Designing a minibinder against a Hyphomicrobiales transcriptional regulator

The target is a transcriptional regulatory protein from Hyphomicrobiales, or possibly one domain of it. The site combines a central loop, helices near the N-terminus, and a patch toward the C-terminus.

Target sequence: MIVRQAANVLEIMEFFAHTRKPATLAEIADHFGWPRSSTFNLLATLSEKGYLYEPRPRAGFYPTPRWLAMARMISEVEPLPPWTHTLVADLSAETGETASIVAPAGVMAVFIDVVESKAAIRYFATIGHRVPIHATASGRALLLQYSQEERDSVYRKIEFKQYGPSTPISIEAVEAELRNSIERGYCQSFGDYSRDLAGAAIPLPIGDRRLSVVVAGPEFRIGPKVAEVAALIARTVDRLRPKTTAA

Starting binder, 68 residues in three helices: MTEEEYDEQLRKEMKGLSKEQKKEGFLMSMATRIRLKMEEYERENGGNSAEVLRKIVEFFQKRFERFL

Predicted structure:
């Protein structure tokens, strides 16, 4: 469910992040296909609240630094420890594949750090990318950290779809794959969500936070190596994690 | 990465793949290339969606004579 006015504010900011120059009301309205009056109201609101300004009259709008200041304050409350970025950087360098840290968001899993492969054929993912929590190796590595009651609450909200040939499409199938993951020692995916991708993931609890780490790429390249990649993930976590762990 | 460097890297990554794997790899690389070019052209053209799309089509027509 999307609240249109809230989405429009986010889209305006994403627009400026890509264009990186002032834009007039007309340019913004034309880009999105929005009515001029409602676009005016959005821009006027953002300007009144101190989020946009006009560098010159009739030259268009641009974001103020307030966005950065707020993002900075928010990120300072619970930053990921620096070793977690080192983890995904090392994994990407050693495997040649995309490595990511993933967090739960309801029925979805959200990529919160990404080191993208440099290969021409690669899994493309960005921070903020969302995937179904039940249908991905990274998402199931999050679910392994949940109690049964917590998982049942999530499952009641999932709309099960067949994304690829091996997608678990029922609660029973997801639970079976979680049990298999425990026995195997890691989560894996072979086209569970994206047909041509394979990957390995493990739980990455940090304090109270339930995270996962995943390495994913083209199935023809990483698929034969999934067990080896999973072992590499585990060794790299063990090497980098500070030794005072609760888990 | 220049266009020539990208083409050469793709060619190297395709070496030794089966016909089906080459098809899969090409499609995956094209999705990435489209996204990267969209970001580049959005920066150049101020988010003018029609112009960005036109430049994307022109880029791929120029690089590839037929659509796959």
């Amino acid at each position: 469910m999307i609240v249109r006015q809230a989405a429009n504010v986010l889209e305006i900011m994403e627009f400026f992040a890509h264009t990186r120059k002032p834009a007039t009301l007309a340019e913004i309205a034309d880009h999105f296909g929005w009515p001029r009056s409602s676009t005016f109201n959005l821009l006027a609101t953002l300007s009144e609240k101190g989020y946009l300004y006009e560098p010159r009259p009739r030259a268009g709008f641009y974001p103020t630094p307030r966005w950065l200041a707020m993002a900075r304050m928010i990120s300072e409350v619970e930053p990921l420890p620096p070793w977690t970025h080192t983890l995904v950087a090392d994994l990407s360098a050693e495997t040649g594949e995309t490595a990511s840290i993933v967090a739960p968001a309801g029925v979805m899993a959200v990529f919160i750090d990404v080191v993208e492969s440099k290969a021409a054929i690669r899994y493309f993912a960005t921070i903020g990318h969302r995937v179904p929590i039940h249908a991905t190796a990274s998402g199931r590595a999050l679910l392994l950290q949940y109690s049964q009651e917590e998982r049942d609450s999530v499952y009641r909200k999932i709309e099960f779809k067949q994304y690829g040939p091996s997608t678990p499409i029922s609660i029973e199938a997801v639970e079976a794959e979680l049990r298999n993951s425990i026995e195997r020692g890691y989560c894996q995916s072979f086209g569970d969500y994206s047909r041509d991708l394979a990957g390995a993931a493990i739980p990455l609890p940090i304090g109270d936070r339930r995270l996962s780490v995943v390495v994913a790429g083209p199935e023809f390249r990483i698929g034969p190596k999934v067990a080896e990649v999973a072992a590499l993930i585990a060794r790299t976590v063990d090497r980098l994690r500070p030794k005072t762990t609760a888990a | 990465m220049t266009e020539e460097e990208y083409d050469e890297q793709l060619r190297k990554e395709m070496k030794g793949l089966s016909k089906e794997q080459k098809k899969e790899g090409f499609l995956m690389s094209m999705a990435t290339r489209i996204r990267l070019k969209m970001e580049e052209y959005e920066r150049e053209n101020g988010g003018n969606s029609a112009e960005v799309l036109r430049k994307i089509v022109e880029f791929f027509q120029k690089r590839f004579e037929r659509f796959l």

All structures and binding effects described here are computed, not measured. Each mutant is compared with the parent, the best design so far. Residues belong to the binder unless marked as the target's.

1. How does the starting binder fare with Met28→Glu, Gly46→Tyr and Gly47→Ser? Result: The mutant ranks far lower, with no reliable binding pose. Met28 in helix 2 nestles among target Ile121, Arg122, Asp196, Leu197 and Pro218. A carboxylate probably suits this partly nonpolar pocket poorly, although the two loop glycines may also matter.

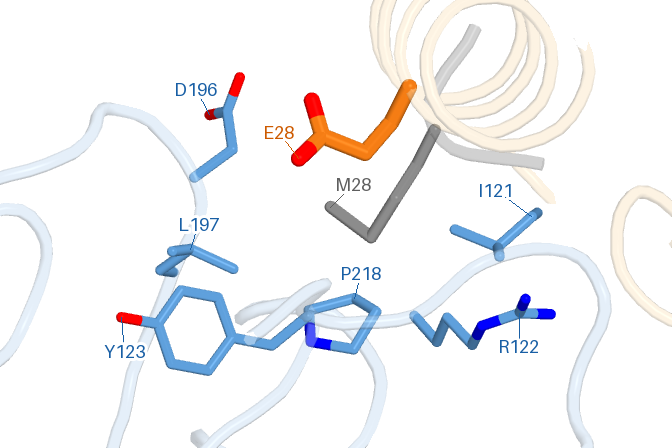
Met28→Glu among target Ile121, Asp196, Leu197 and Pro218, with the old side chain gray, the new one orange and target residues blue. Only one of the repeated predictions is pictured each time, with dashes for its possible hydrogen bonds; some don't hold up in repeat predictions, and the text doesn't count them.

2. What do Glu24→Ala, Glu42→Lys and Arg43→Tyr do in helix 2? Result: The predicted effect is positive, and this mutant becomes the parent. Glu24 lies near target Asp196 and Arg43 near target Arg20, so replacing them plausibly relieves like-charge repulsion. Ala24 still touches target Asp196, while Tyr43 meets target His18 and hydrogen-bonds through its backbone to target His31. Lys42 only grazes the surface.

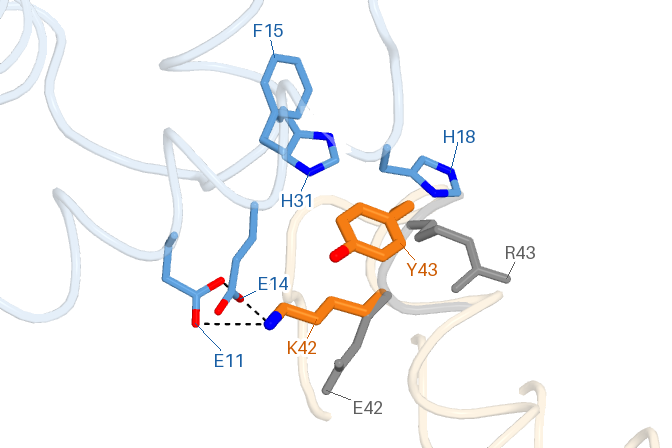
Arg43→Tyr and Glu42→Lys near target Glu14, His18 and His31, with the old binder overlaid on the new pose.

3. What follows from Leu10→Gly, Leu17→Glu and Ala24→Gly? Result: The set is predicted to be very harmful, and its placement is uncertain. In the parent, Leu10 in helix 1 covers target Ala120 and Ile121, and loop residue Leu17 rests against target Phe220. Losing this nonpolar packing is a likely cause, and glycines may also loosen the helices.

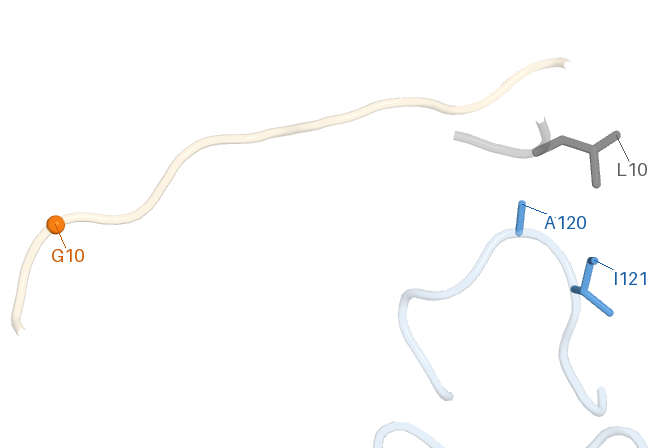
Leu10→Gly beside target Ala120 and Ile121, overlaid on the parent's pose.

4. Where does a mutant with Tyr6→Gln, Glu13→Met, Leu36→Gln and Gly47→Asn rank? Result: It ranks far lower and lacks a dependable pose. Glu13 in helix 1 hydrogen-bonds to the backbone of target Ala120 and Ile121 and forms a salt bridge with target Arg221. Methionine cannot reproduce that network, which may explain the drop, though the other replacements could contribute.

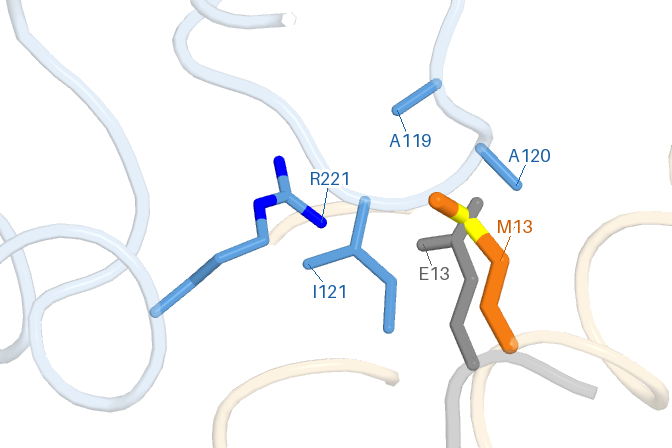
Glu13→Met beside target Ala119, Ala120, Ile121 and Arg221.

5. How do Gln9→Val, Glu13→Leu and Gln21→Tyr perform? Result: The mutant underperforms badly in silico, with no trustworthy pose. The parent's Gln9 hydrogen-bonds to the backbone of target Lys118, so nonpolar residues at 9 and 13 presumably remove two polar holds on that loop. Tyr21 may also disturb the packing of position 21 against target Phe220.

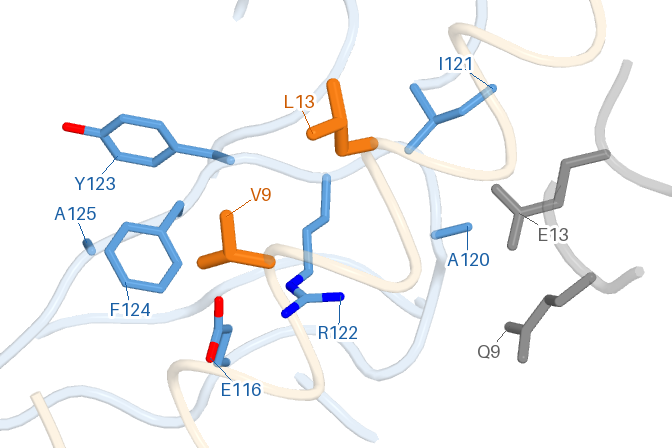
Glu13→Leu and Gln9→Val near target Ala120, Ile121 and Arg122, overlaid on the parent's pose.

6. What is the effect of Gln9→Asp, Glu13→Phe, Gly25→Leu and Gly47→Thr? Result: The predicted effect is strongly negative, and no clear pose emerges. Phenylalanine cannot supply Glu13's hydrogen bonds or charge. Leucine may also crowd the spot where Gly25 skims target Ile121 and Phe220.

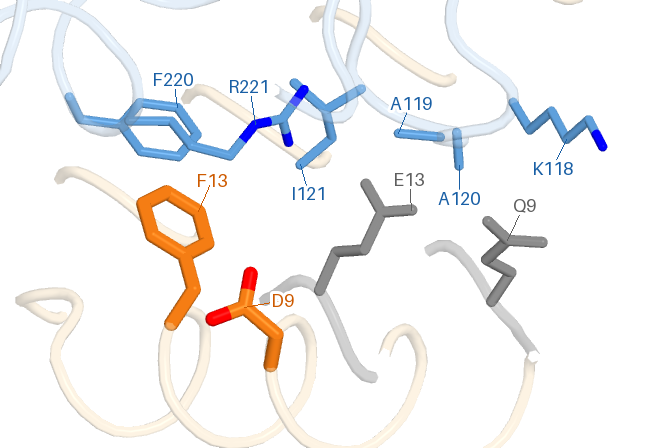
Glu13→Phe and Gln9→Asp near target Lys118, Ala120 and Arg221, overlaid on the parent's pose.

7. How do Tyr6→Gln, Thr32→Ser and Glu39→Leu compare with the parent? Result: This mutant outperforms it in silico, and all three replacements carry forward. Ser32 keeps threonine's contact with target Phe124, and Ser29 meets target Ile121 as Met14 eases away. Gln6 gives up tyrosine's hydrogen bond to target Ala120, while position 39 has no lasting contact either way. These contacts do not readily explain the gain.

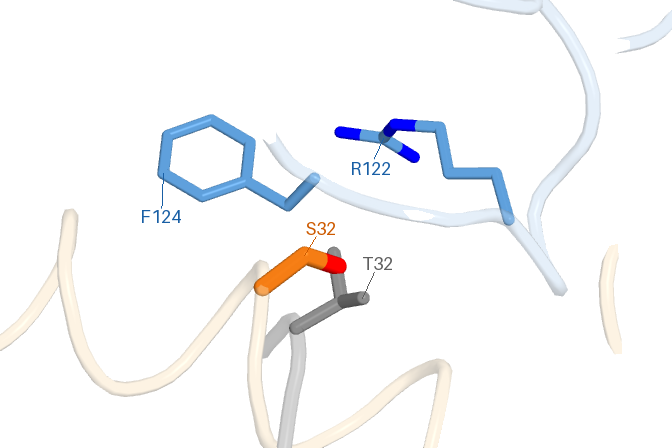
Thr32→Ser beside target Arg122 and Phe124.

8. What happens with Gln9→Tyr, Met14→Ile and Gly46→Asn? Result: The combination ranks far lower. Tyr9 loses glutamine's contacts with target Lys118 and Ala120, while positions 14 and 46 remain marginal. The binder shifts, separating Leu10 from target Ala120 and Met28 from target Ile121, which suggests that Gln9 helps hold it in register.

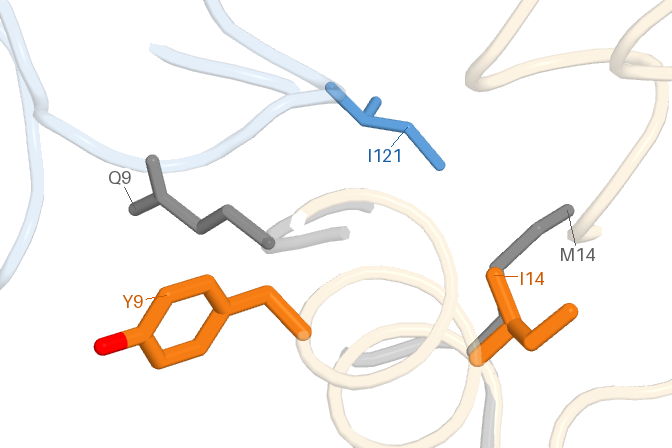
Gln9→Tyr and Met14→Ile near target Ile121, with the old binder overlaid on the new pose.

9. Do Leu10→Tyr, Tyr43→Trp and Gly46→Gln help or hurt? Result: Together they are predicted to be very harmful. Tyr10 keeps leucine's partners, and Gln46 engages target His31. Trp43, however, loses the parent's hydrogen bond to the backbone of target Glu14 and its packing with target Phe15 and His31. Gln9 also releases target Lys118. The larger rings may fit less well.

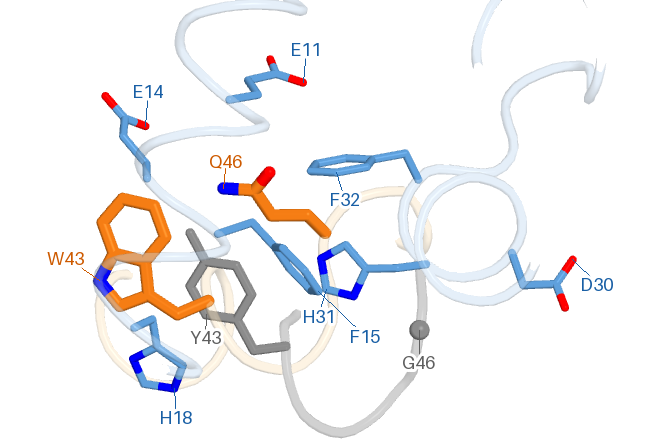
Tyr43→Trp and Gly46→Gln near target Glu14, Phe15, His18 and His31.

10. What comes of Gln6→Ile, Gln9→Ile, Met28→Phe and Tyr43→Asp? Result: The mutant underperforms by a wide margin in silico. In a shifted pose, Phe28 trades target Ile121 for target Tyr123 and Gly217. Ile9 loses the hydrogen bond to target Lys118, and Asp43 keeps none of tyrosine's contacts. The damage is probably shared across both ends of the interface.

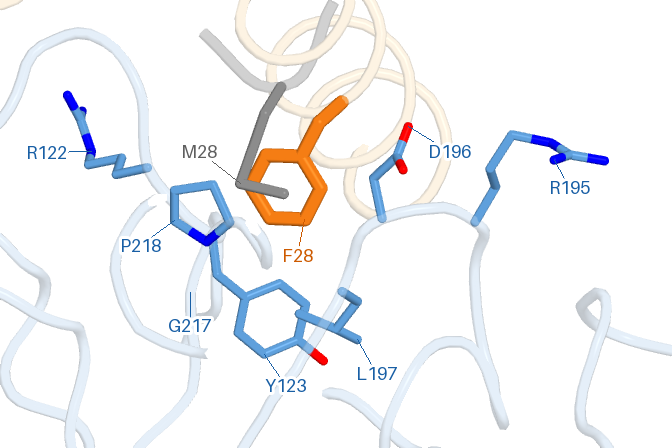
Met28→Phe among target Arg122, Tyr123, Leu197 and Pro218.

11. How does the parent respond to Leu10→Met, Glu13→Trp, Ser29→Asp and Arg35→Lys? Result: The predicted effect is sharply negative, leaving the pose unresolved. A bulky ring in place of Glu13's carboxylate is a plausible cause. The other replacements alter residues touching target Ala120, Ile121 and Phe124, so none can be singled out.

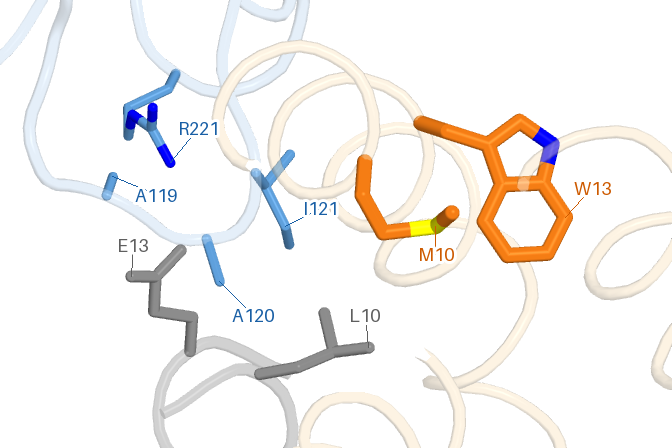
Glu13→Trp and Leu10→Met near target Ala120, Ile121 and Arg221, overlaid on the parent's pose.

12. What do Arg35→Tyr, Leu36→His, Gly47→Leu and Arg66→Met bring? Result: They are predicted to be helpful, and the mutant becomes the parent. Tyr35 keeps arginine's contact with target Phe124 and adds target Thr126. His36 and Ala31 also close around target Phe124, so fuller packing from helix 2 may explain the gain. Leu39 reaches target His18, and a backbone hydrogen bond to target His31 passes from position 47 to Lys42. Met66 lies off the interface.

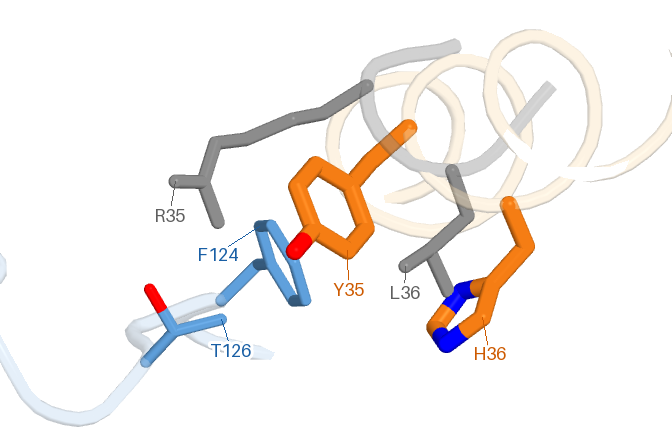
Arg35→Tyr and Leu36→His beside target Phe124 and Thr126.

13. How do Ser29→Ala, Ile34→Leu and Glu58→Ile fare? Result: They are predicted to be harmless, ranking about level with the parent, which is retained. Position 29 only brushes target Ala120 and Ile121, and positions 34 and 58 stay clear of the target. Lys42 loses its backbone hydrogen bond, with no evident net cost.

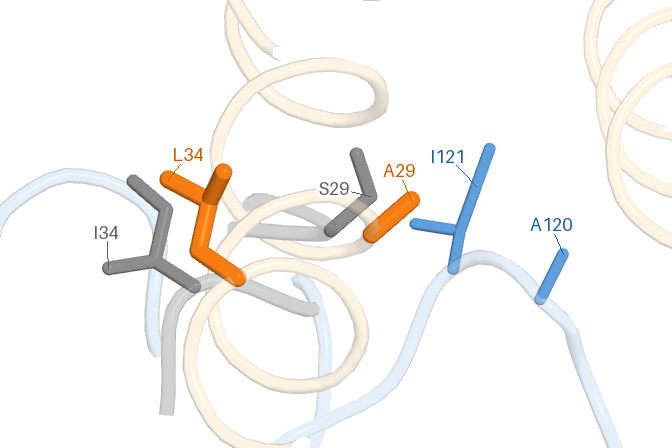
Ser29→Ala and Ile34→Leu, shown with target Ala120 and Ile121.

14. Where do Glu13→Asp, Tyr35→Phe and Leu39→Val leave the design? Result: It ranks lower. The shorter Asp13 keeps the hydrogen bonds to the target backbone but loses the salt bridge to target Arg221. Phe35 misses target Thr126 and Gln9 releases target Lys118, while Val39 still touches target His18. Reach appears to matter even when the chemistry is similar.

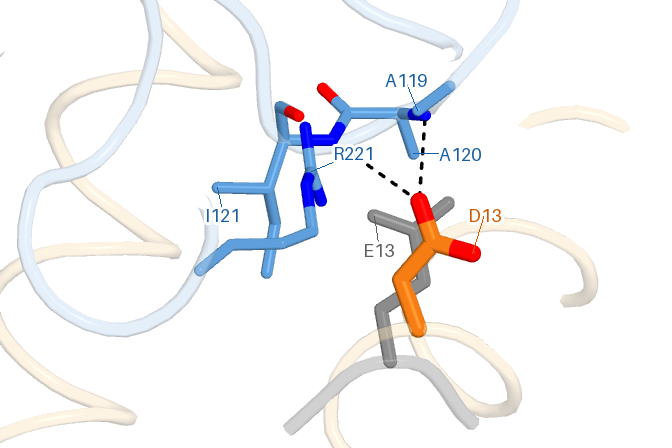
Glu13→Asp beside target Ala120, Ile121 and Arg221.

15. What is the outcome of Tyr35→Phe, Lys42→Glu and Asn48→Thr? Result: This mutant underperforms in silico. The parent's Lys42 forms a salt bridge with target Glu11, which Glu42 loses while still contacting target His31. Phe35 again misses target Thr126, and position 48 is peripheral. The charge reversal, the missing hydroxyl or both could be responsible.

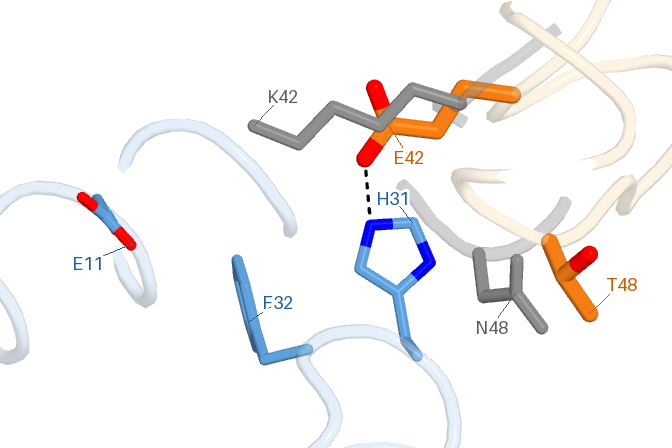
Lys42→Glu and Asn48→Thr near target Glu11, His31 and Phe32.

16. How do Ser32→Thr, Leu39→Ala and Lys42→Met affect the design? Result: The predicted effect is strongly negative. Thr32 touches target Arg122 but lacks serine's hydrogen bond to it, and Ala39 still meets target His18. Met42 abandons target Glu11 and His31, and Tyr43 parts from target Phe15 and His31. New contacts from Ser29 and Leu47 apparently cannot compensate.

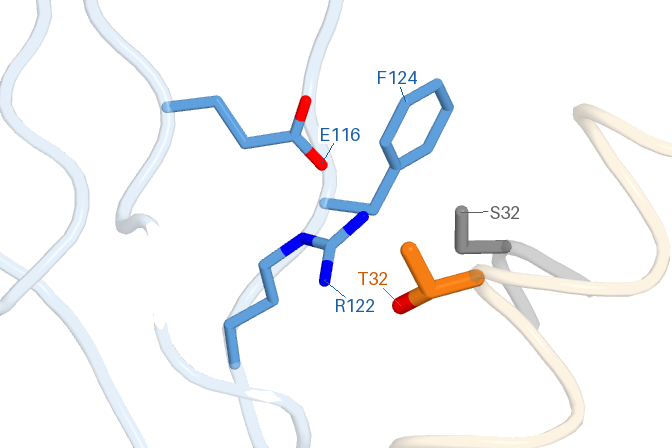
Ser32→Thr beside target Glu116, Arg122 and Phe124.

The best design overall is mutant 12, which also carries the replacements of mutants 2 and 7. It ranks far higher than the starting binder, and its interface is predicted with confidence.

Final sequence: MTEEEQDEQLRKEMKGLSKEQKKAGFLMSMASRIYHKMLEYKYENGLNSAEVLRKIVEFFQKRFEMFL

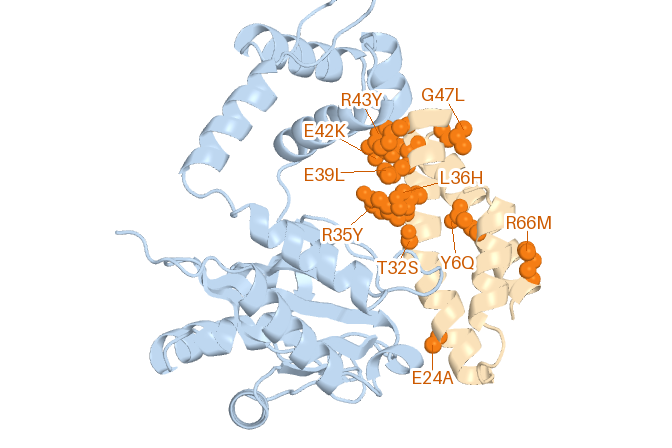
The final complex, with the target pale blue, the binder pale orange and side chains that differ from the start as orange spheres.

Along the target's central loop, the predictions favor Gln9 and Glu13 for hydrogen bonds to the backbone, with glutamate long enough to reach target Arg221. Around these they favor nonpolar packing from Leu10, Leu17 and a flexible Met28, plus a small, uncharged Ala24 beside target Asp196. Target Phe124 is best surrounded by small residues at 31 and 32 and the rings of Tyr35 and His36. Against the target's N-terminal helices, the preferred set is a nonpolar Leu39, a positive Lys42 and an aromatic Tyr43.

Because every mutant combines several replacements, these individual preferences are inferences. The predictions argue against hydrophobic residues at 9 or 13, acidic residues at 24, 28, 42 or 43, glycine at helical contact positions, and removing the hydroxyl of Tyr35.